Student: The target is ribonuclease VapC from Sphingomonadaceae: MSVVLDASAILAVLLDEPGAEIVIPVMRGSALSAVNASETFQRAADKGHQTQRVLALLKGLEIEVVPFTVDHAIAAADLRPATKAAGISLGDRACLALAAERRATVYTGDRRLAGVDIGLELRLIR

The starting nanobody, numbered sequentially along its chain, is: EVQLLESGGGEVQPGGSLRLSCAASGFTVGDAKMSWYRQAPGKQREWVSVIYPDGGTRYAESVKGRFTISRDNAKNTLYLQMSSLRAEDTAVYYCARLSGRGEFLLLVSWGQGTLVTVKP

Here is the predicted structure of the unmutated complex.
């Protein structure tokens, strides 16, 4: 089974937030879009954590940080009509674009993202 | 060294009950975030329930109202009382310590698991 995490799912584990327990058994070897990695680094830094330590942690868990490619950009744009009403961000669509490419299950703490109906399995962690 | 030993699994009819136990050593159960997970054949391991150091509990939606997590700090033991069991509850059940070091919650200590089979 292939897994993609968004920033909220990663941060739940890193910051010991509700939902961490759901992410833990699936996070090793998962994928994370570079857009969502940027969000993760930013929010960790806002909490006083060193971004180099966060990166080392992602590497130790074998979490693949996947570049945001032109193909992902096109896929994210193509998701806009189906996701517009949910009000999800570009970062959310980058996550979905990667998940669609990988046929992966997405784990997220965002109810809006988890509620999108686009033919992917989306798991709410809280 | 942290050790977790599950027991109490077995075969049960639908609607039946079982109580799982997890004997802990190497740490104090009451000071830790303790959880039950399960893994059905061919499925990924999934979260079942958690008890926090302050005594608060949470449950996966699929088990809410049927399972109760608890602990006995004097015996250093975690419990899962399962009732109204269904075929989809068939799985190996794992006890877990979810270690937080105040910075990141990265370390999980697992037990060996105990098999619960709900006969069709």
């Amino acid at each position: 089974m292939s897994v993609v995490l968004d920033a909220s799912a990663i941060l739940a584990v890193l910051l010991d937030e509700p939902g961490a327990e759901i992410v833990i058994p699936v996070m090793r070897g998962s994928a994370l879009s570079a857009v969502n990695a940027s969000e993760t680094f930013q929010r960790a830094a806002d909490k006083g954590h060193q971004t180099q330590r966060v990166l080392a942690l992602l590497k130790g868990l074998e979490i693949e940080v996947v570049p945001f490619t032109v193909d992902h950009a096109i896929a994210a744009a193509d998701l806009r009509p189906a996701t517009k009403a949910a009000g999800i961000s570009l970062g959310d669509r980058a996550c979905l674009a990667l998940a669609a490419e990988r046929r992966a299950t997405v784990y997220t703490g965002d109810r809006r993202l988890a509620g999108v109906d686009i033919g992917l399995e989306l798991r709410l962690i809280r | 060294e942290v050790q977790l030993l599950e027991s109490g699994g077995g075969e049960v009819q639908p609607g039946g009950s079982l109580r799982l136990s997890c004997a802990a050593s190497g740490f104090t159960v009451g000071d830790a975030k303790m959880s039950w997970y399960r893994q059905a054949p061919g499925k990924q391991r999934e979260w079942v329930s958690v008890i926090y150091p302050d005594g608060g509990t949470r449950y996966a939606e699929s088990v809410k109202g049927r399972f109760t997590i608890s602990r006995d700090n004097a015996k250093n033991t975690l419990y899962l009382q399962m009732s109204s069991l269904r075929a989809e509850d068939t799985a190996v059940y794992y006890c877990a310590r979810l270690s937080g070091r105040g910075e990141f919650l990265l370390l999980v200590s697992w037990g060996q698991g105990t098999l619960v089979t709900v006969k069709p």

All structures and binding changes here are computed predictions, with nothing measured in the lab.

Is a mutant with the binder substitutions R58I and L98D likely to hurt the interaction?

Tutor: Yes, it is predicted to hurt. In the starting binder, R58 in CDR2 forms a salt bridge with target E21, and L98 in CDR3 rests against that same glutamate. The mutant cannot be placed reliably. Removing a positive partner and adding a negative neighbour could each disfavor E21. The starting sequence remains the working design.

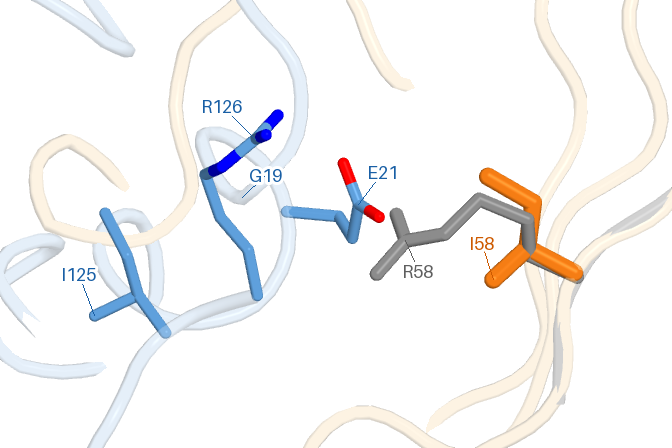
R58I overlaid on the earlier pose near target G19, E21, I125 and R126, with the old side chain gray, the new one orange and target residues blue. Throughout, dashed lines are the polar contacts of just the one model drawn; some don't hold up in repeat predictions, and the text doesn't count them.

Student: What is the effect of F104Y with L106I?

Tutor: Negative, by prediction. Binder F104 lies against target L14, H49, V54 and L57, and binder L106 also meets L57. This largely nonpolar patch may not suit an added hydroxyl or different branching, but the mutant's position is too uncertain to tell. Neither substitution is kept.

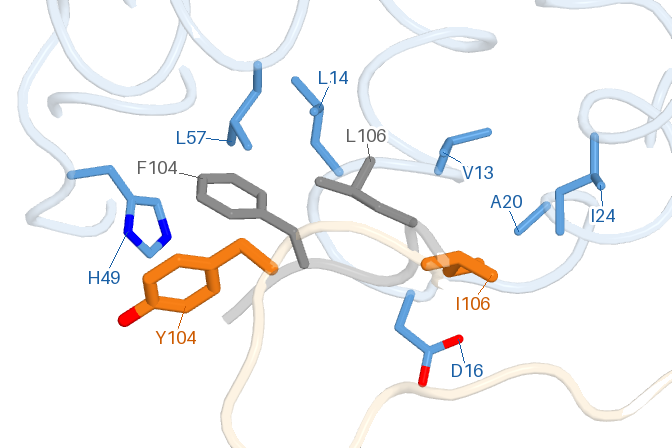
F104Y and L106I, with target residues including L14, H49 and L57.

Student: How would R58F with L105R change engagement with the target?

Tutor: It weakens predicted engagement, so the working design stays. Phenylalanine cannot replace the salt bridge from binder R58 to target E21, while arginine replaces a leucine lying against target D16. With no dependable arrangement for the mutant, its contacts are unknown.

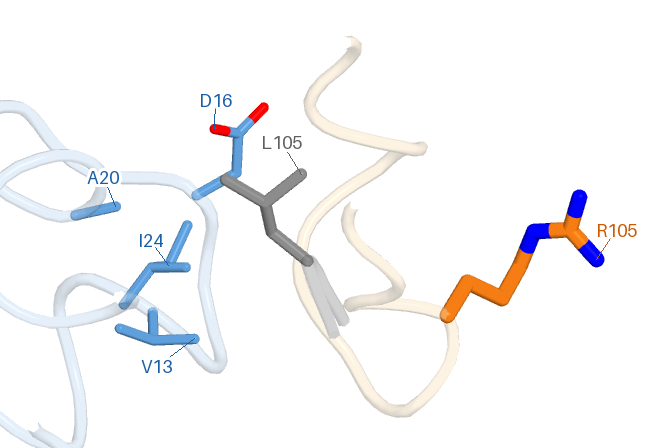
L105R overlaid on the earlier pose, near target V13, D16, A20 and I24.

Student: Is L105R likely to hurt when paired with G30S?

Tutor: No, the predicted interaction stays about the same, and neither is adopted. Binder position 30 makes no lasting contact either way. Binder R105 sits near the like-charged target R53, whose salt bridge with binder E103 disappears, while binder L106 gains contact with target L61. This tolerance suggests that R58F is the costlier substitution in the previous mutant.

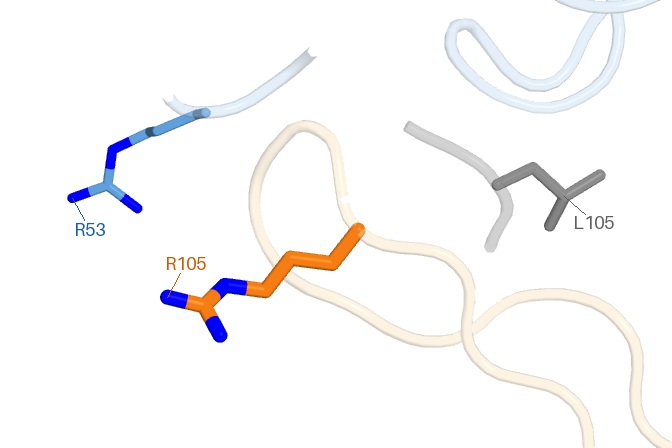
L105R beside target R53, with the old binder overlaid on the new pose.

Student: What is the effect of L98D with L105I?

Tutor: Negative, as modelled, so both are dropped. The original leucines touch target E21 and D16 respectively, and the mutant has no trustworthy placement. Both mutants containing L98D fare worse, which fits repulsion from E21, although neither isolates that substitution.

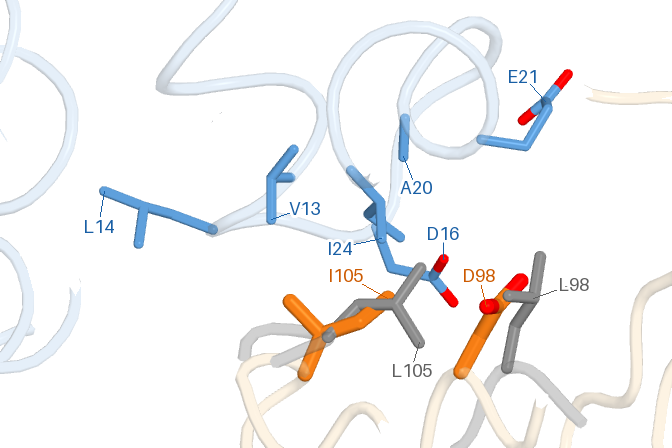
L105I and L98D, with target residues including D16, E21 and I24.

Student: How would K33R with G100M change engagement?

Tutor: It strengthens predicted engagement. In CDR1, binder K33 forms a salt bridge with target D16, whereas R33 reaches both D16 and E21, plausibly through its broader charged group. Binder M100 grazes D16, where glycine has no stable contact. Binder E103 also gains packing against target H49, while binder L98 loses its contact with E21. The arginine is an appealing explanation, but the pair shares the credit, and both enter the working design.

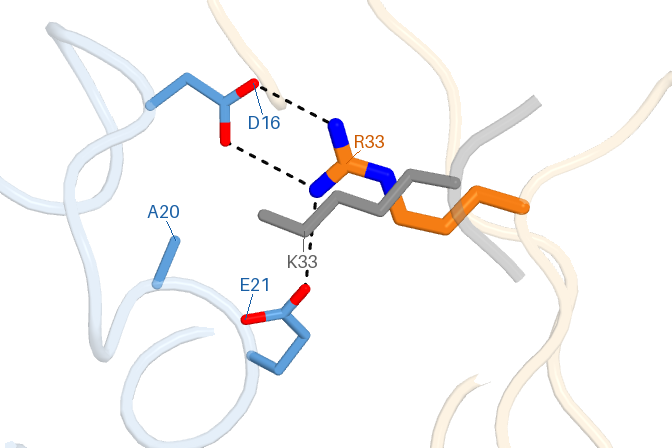
K33R with target D16, A20 and E21.

Student: Are E103D and L106P likely to hurt the interaction?

Tutor: No, it is predicted to stay about level. Binder E103 has a hydrogen bond to target H49 and a salt bridge to target R53, and the shorter aspartate holds neither. Binder L106 only brushes target V13, while proline nestles against V13, I24 and L61. The binder shifts, trading other contacts too. Gains and losses may cancel, and the working design is unchanged.

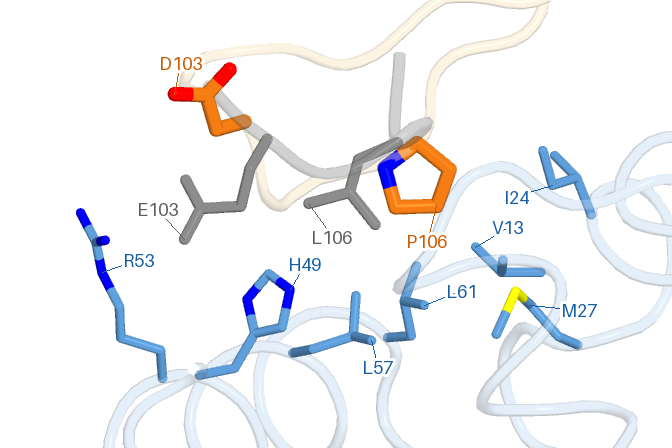
L106P and E103D, with target residues including V13, I24, H49, R53 and L61.

Student: What do V29I, E103G and L107F do to binding?

Tutor: Positive, in the prediction. None of the new residues contacts the target consistently, and E103G gives up the links to target H49 and R53. However, binder L105 and L106 gain backbone hydrogen bonds to the backbones of target L14 and V13 respectively, and binder F104 gains contact with target L15. Glycine's flexibility may let CDR3 settle closer, though its contribution is not isolated. All three join the working design.

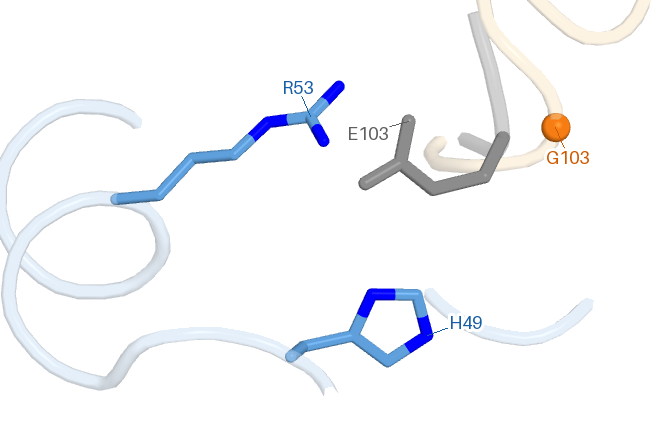
E103G with target H49 and R53.

Student: How would R58F, R101G and G103D change engagement?

Tutor: They greatly weaken predicted engagement and are discarded. The mutant has no reliable placement. It lacks binder R58, a salt-bridge partner of target E21, and binder R101, which skims target R53. Aspartate also replaces the noncontacting G103, possibly restricting the loop. Losing R58 fits the earlier setbacks but need not be the whole cause.

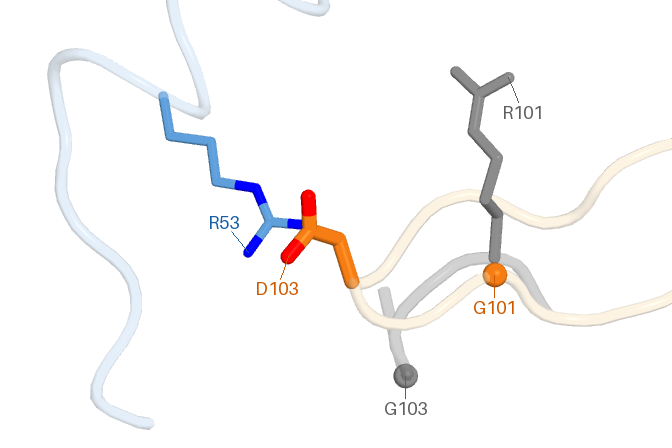
G103D and R101G overlaid on the earlier pose, near target R53.

Student: Is V50P with R101S likely to hurt?

Tutor: Yes, it is expected to hurt. Binder P50 sits more snugly against target E21 than valine does, and binder S101 turns a glancing contact with target R53 into a backbone hydrogen bond. But binder R58 loses its salt bridge to E21, and binder Y37 exchanges its packing and its bond to the E21 backbone for a different hydrogen bond to that residue. Disturbing this network may outweigh the gains. Neither is kept.

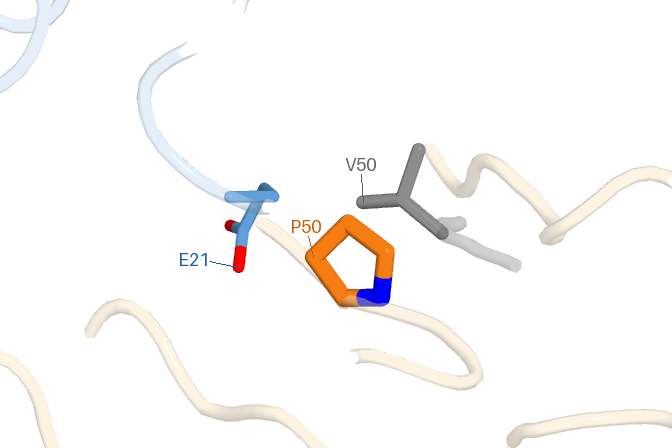
V50P beside target E21.

Student: Briefly, what is the effect of V50K with L98Y?

Tutor: Strongly negative, as computed. Binder K50 makes a salt bridge with target E21, which valine hardly reaches, yet binder R33 and R58 both lose theirs to it. Binder Y98 keeps leucine's contact with target I24 but not E21, and binder W47 leaves target I22. A new salt bridge seems a poor exchange for the established ones, and the working design stands.

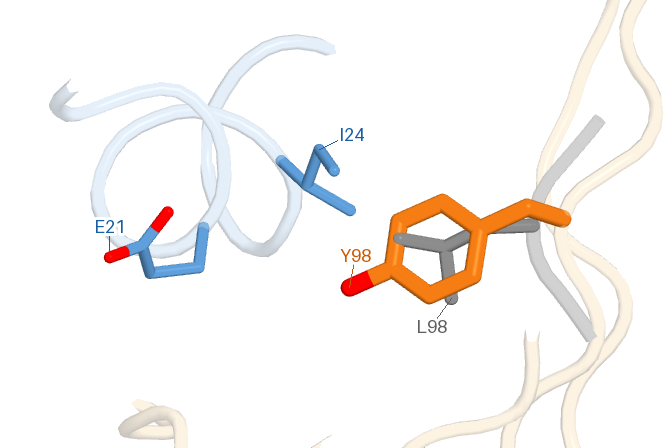
L98Y near target E21 and I24, with the old binder overlaid on the new pose.

Student: How would L105Q with V108I change engagement?

Tutor: It sharply weakens modelled engagement, so neither carries forward. Binder L105 lies against target L57 and bonds to the backbone of target L14, while binder V108 meets target I24. Polar glutamine may suit that greasy surface poorly, or isoleucine may crowd it. The mutant's structure is too uncertain to decide.

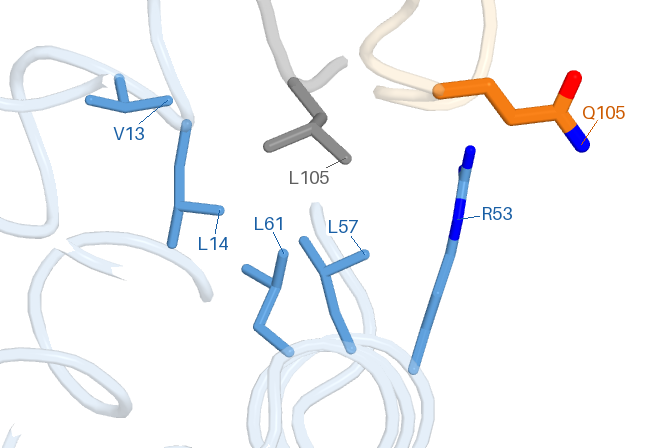
L105Q overlaid on the earlier pose, near target V13, L14, R53, L57 and L61.

Student: Is Y52K with L106P likely to hurt the interaction?

Tutor: No, it is predicted to help greatly, and this becomes the working design. Binder Y52 grazes target E21, whereas K52 has no persistent contact. Binder P106 keeps leucine's contacts with target V13 and I24 and adds L61, although the backbone hydrogen bond to V13 goes. The binder shifts, bringing its V50, F104 and L105 against target E21, A56 and G60 respectively, while giving up contacts such as binder R45 with target P25.

Proline's rigid ring may shape the loop to this nonpolar patch. Yet L106P is neutral alongside E103D in the earlier design, so the gain may depend on the surrounding loop or on Y52K.

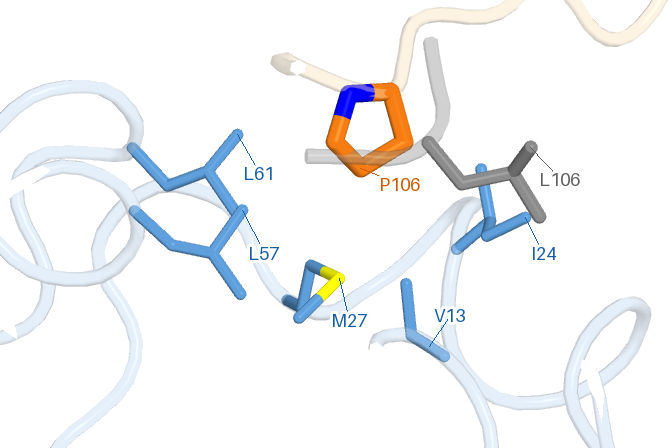
L106P near target V13, I24, M27, L57 and L61, with the old binder overlaid on the new pose.

Student: In short, what is the effect of R58K with L98K?

Tutor: Strongly negative, by prediction, and both are dropped. Binder R58 touches target P18 besides bridging to E21, and binder L98 lies against E21. No convincing arrangement emerges for the mutant. Lysine may lack arginine's reach at 58 or be costly to bury at 98, so positive charge alone appears insufficient.

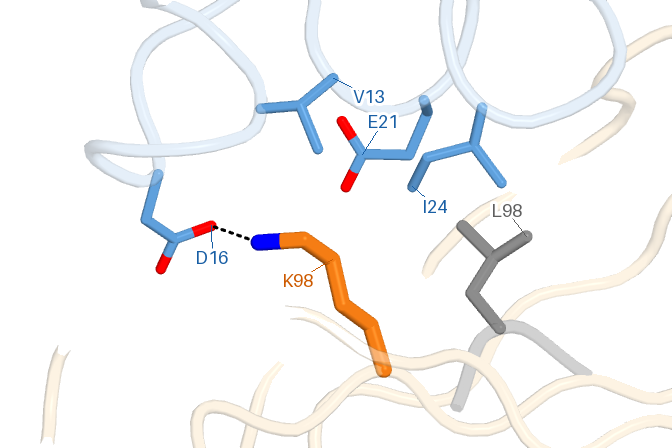
L98K with target V13, D16, E21 and I24.

Student: How would R33N with S35Y change engagement?

Tutor: It weakens predicted engagement a great deal. Binder N33 offers a hydrogen bond to target D16 in place of arginine's salt bridges to D16 and E21. Binder Y35 presses against target E21 and I24, where serine only skims E21. The binder shifts, and its W47 loses target I22 while its V50 and L98 lose E21. Lost charge and added bulk could both contribute. The working design stays.

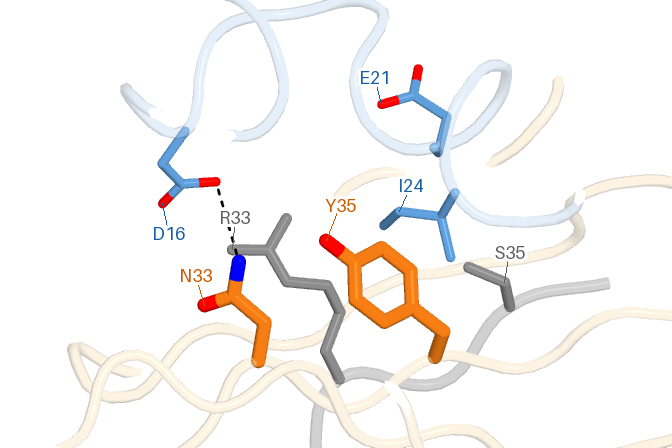
R33N and S35Y with target D16, E21 and I24.

Student: Are F104L and P106L likely to hurt?

Tutor: Yes, they are predicted to hurt, and neither is retained. Binder F104 contacts target A56 and L57, while L104 meets L14, H49 and L57 as the binder moves. Binder L106 leaves proline's site on target V13, I24 and L61 and only brushes R53 and L57. Binder V50 and L98 also lose target E21. This fits a useful role for proline in this loop, without separating it from phenylalanine's.

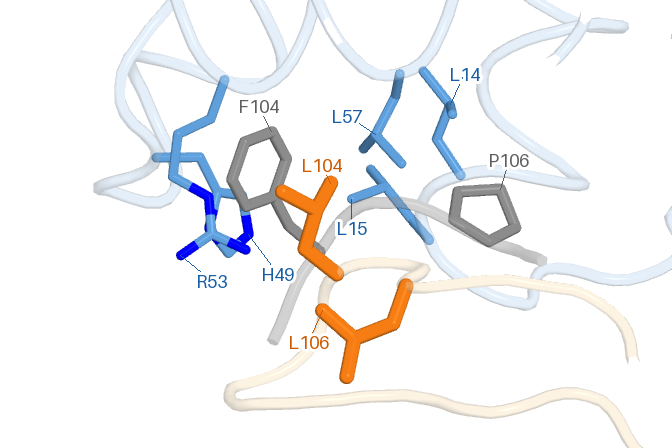
F104L and P106L near target L14, L15, H49, R53 and L57, with the old binder overlaid on the new pose.

Student: Briefly, what is the effect of S35N, V50Y and F104M?

Tutor: Strongly negative, as modelled, so none is kept. Binder position 35 still grazes target E21, and position 50 still rests against it. Binder M104 meets target R53 instead of A56 and L57, while binder L98 gains target I24. Losing the aromatic packing may matter, but these contacts do not fully explain so large a drop.

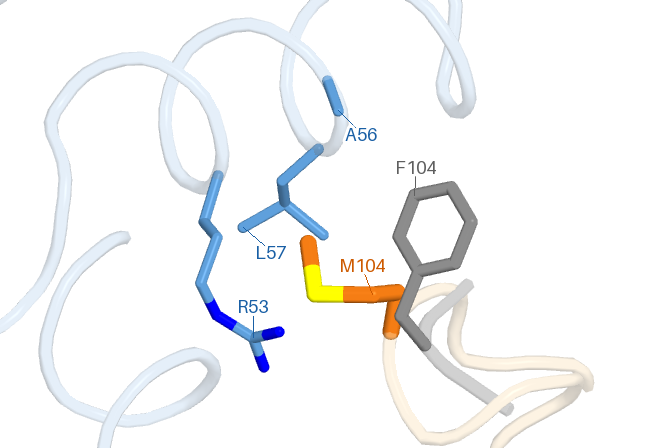
F104M with target R53, A56 and L57.

Student: Which design is best overall?

Tutor: The one carrying V29I, K33R, Y52K, G100M, E103G, L106P and L107F. Its predicted binding is far better than the starting design's, and its interface is modelled with confidence.

Its sequence is: EVQLLESGGGEVQPGGSLRLSCAASGFTIGDARMSWYRQAPGKQREWVSVIKPDGGTRYAESVKGRFTISRDNAKNTLYLQMSSLRAEDTAVYYCARLSMRGGFLPFVSWGQGTLVTVKP

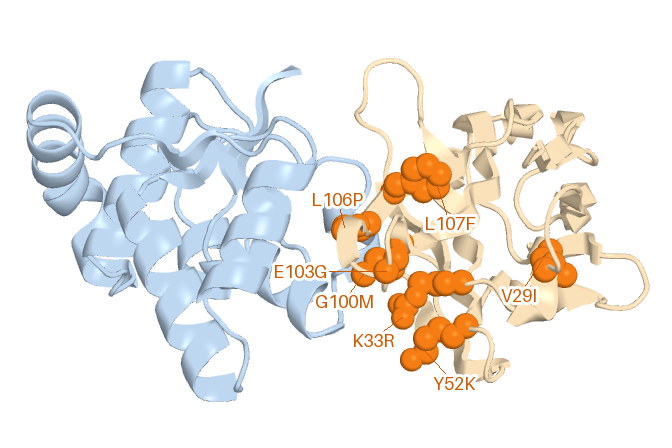
The whole final complex, with the target pale blue, the binder pale orange and side chains that differ from the start as orange spheres.

Student: What does this target want from a binder?

Tutor: The predictions favor arginines facing its acidic patch: binder R33 bridging to target D16 and E21, and binder R58 to E21. Around that glutamate sit the binder's aromatic Y37 and W47 and aliphatic V50 and L98.

They also favor a nonpolar CDR3 face, with binder F104 on target A56 and L57, binder L105 on target L57 and G60, binder P106 on target V13, I24 and L61, and binder V108 on target I24 and P25. Glycine at binder position 103 may help the loop fit. In the framework, binder Q44 hydrogen-bonds to target T105, Y107 and R123, and binder W110 meets target P25, though no mutant tests these positions.

Because the substitutions come in groups, the cautions are inferences. The predictions disfavor replacing either arginine, putting a charge at binder position 98, crowding target E21 with larger residues at binder positions 35 or 50, and exchanging the binder's phenylalanine at 104.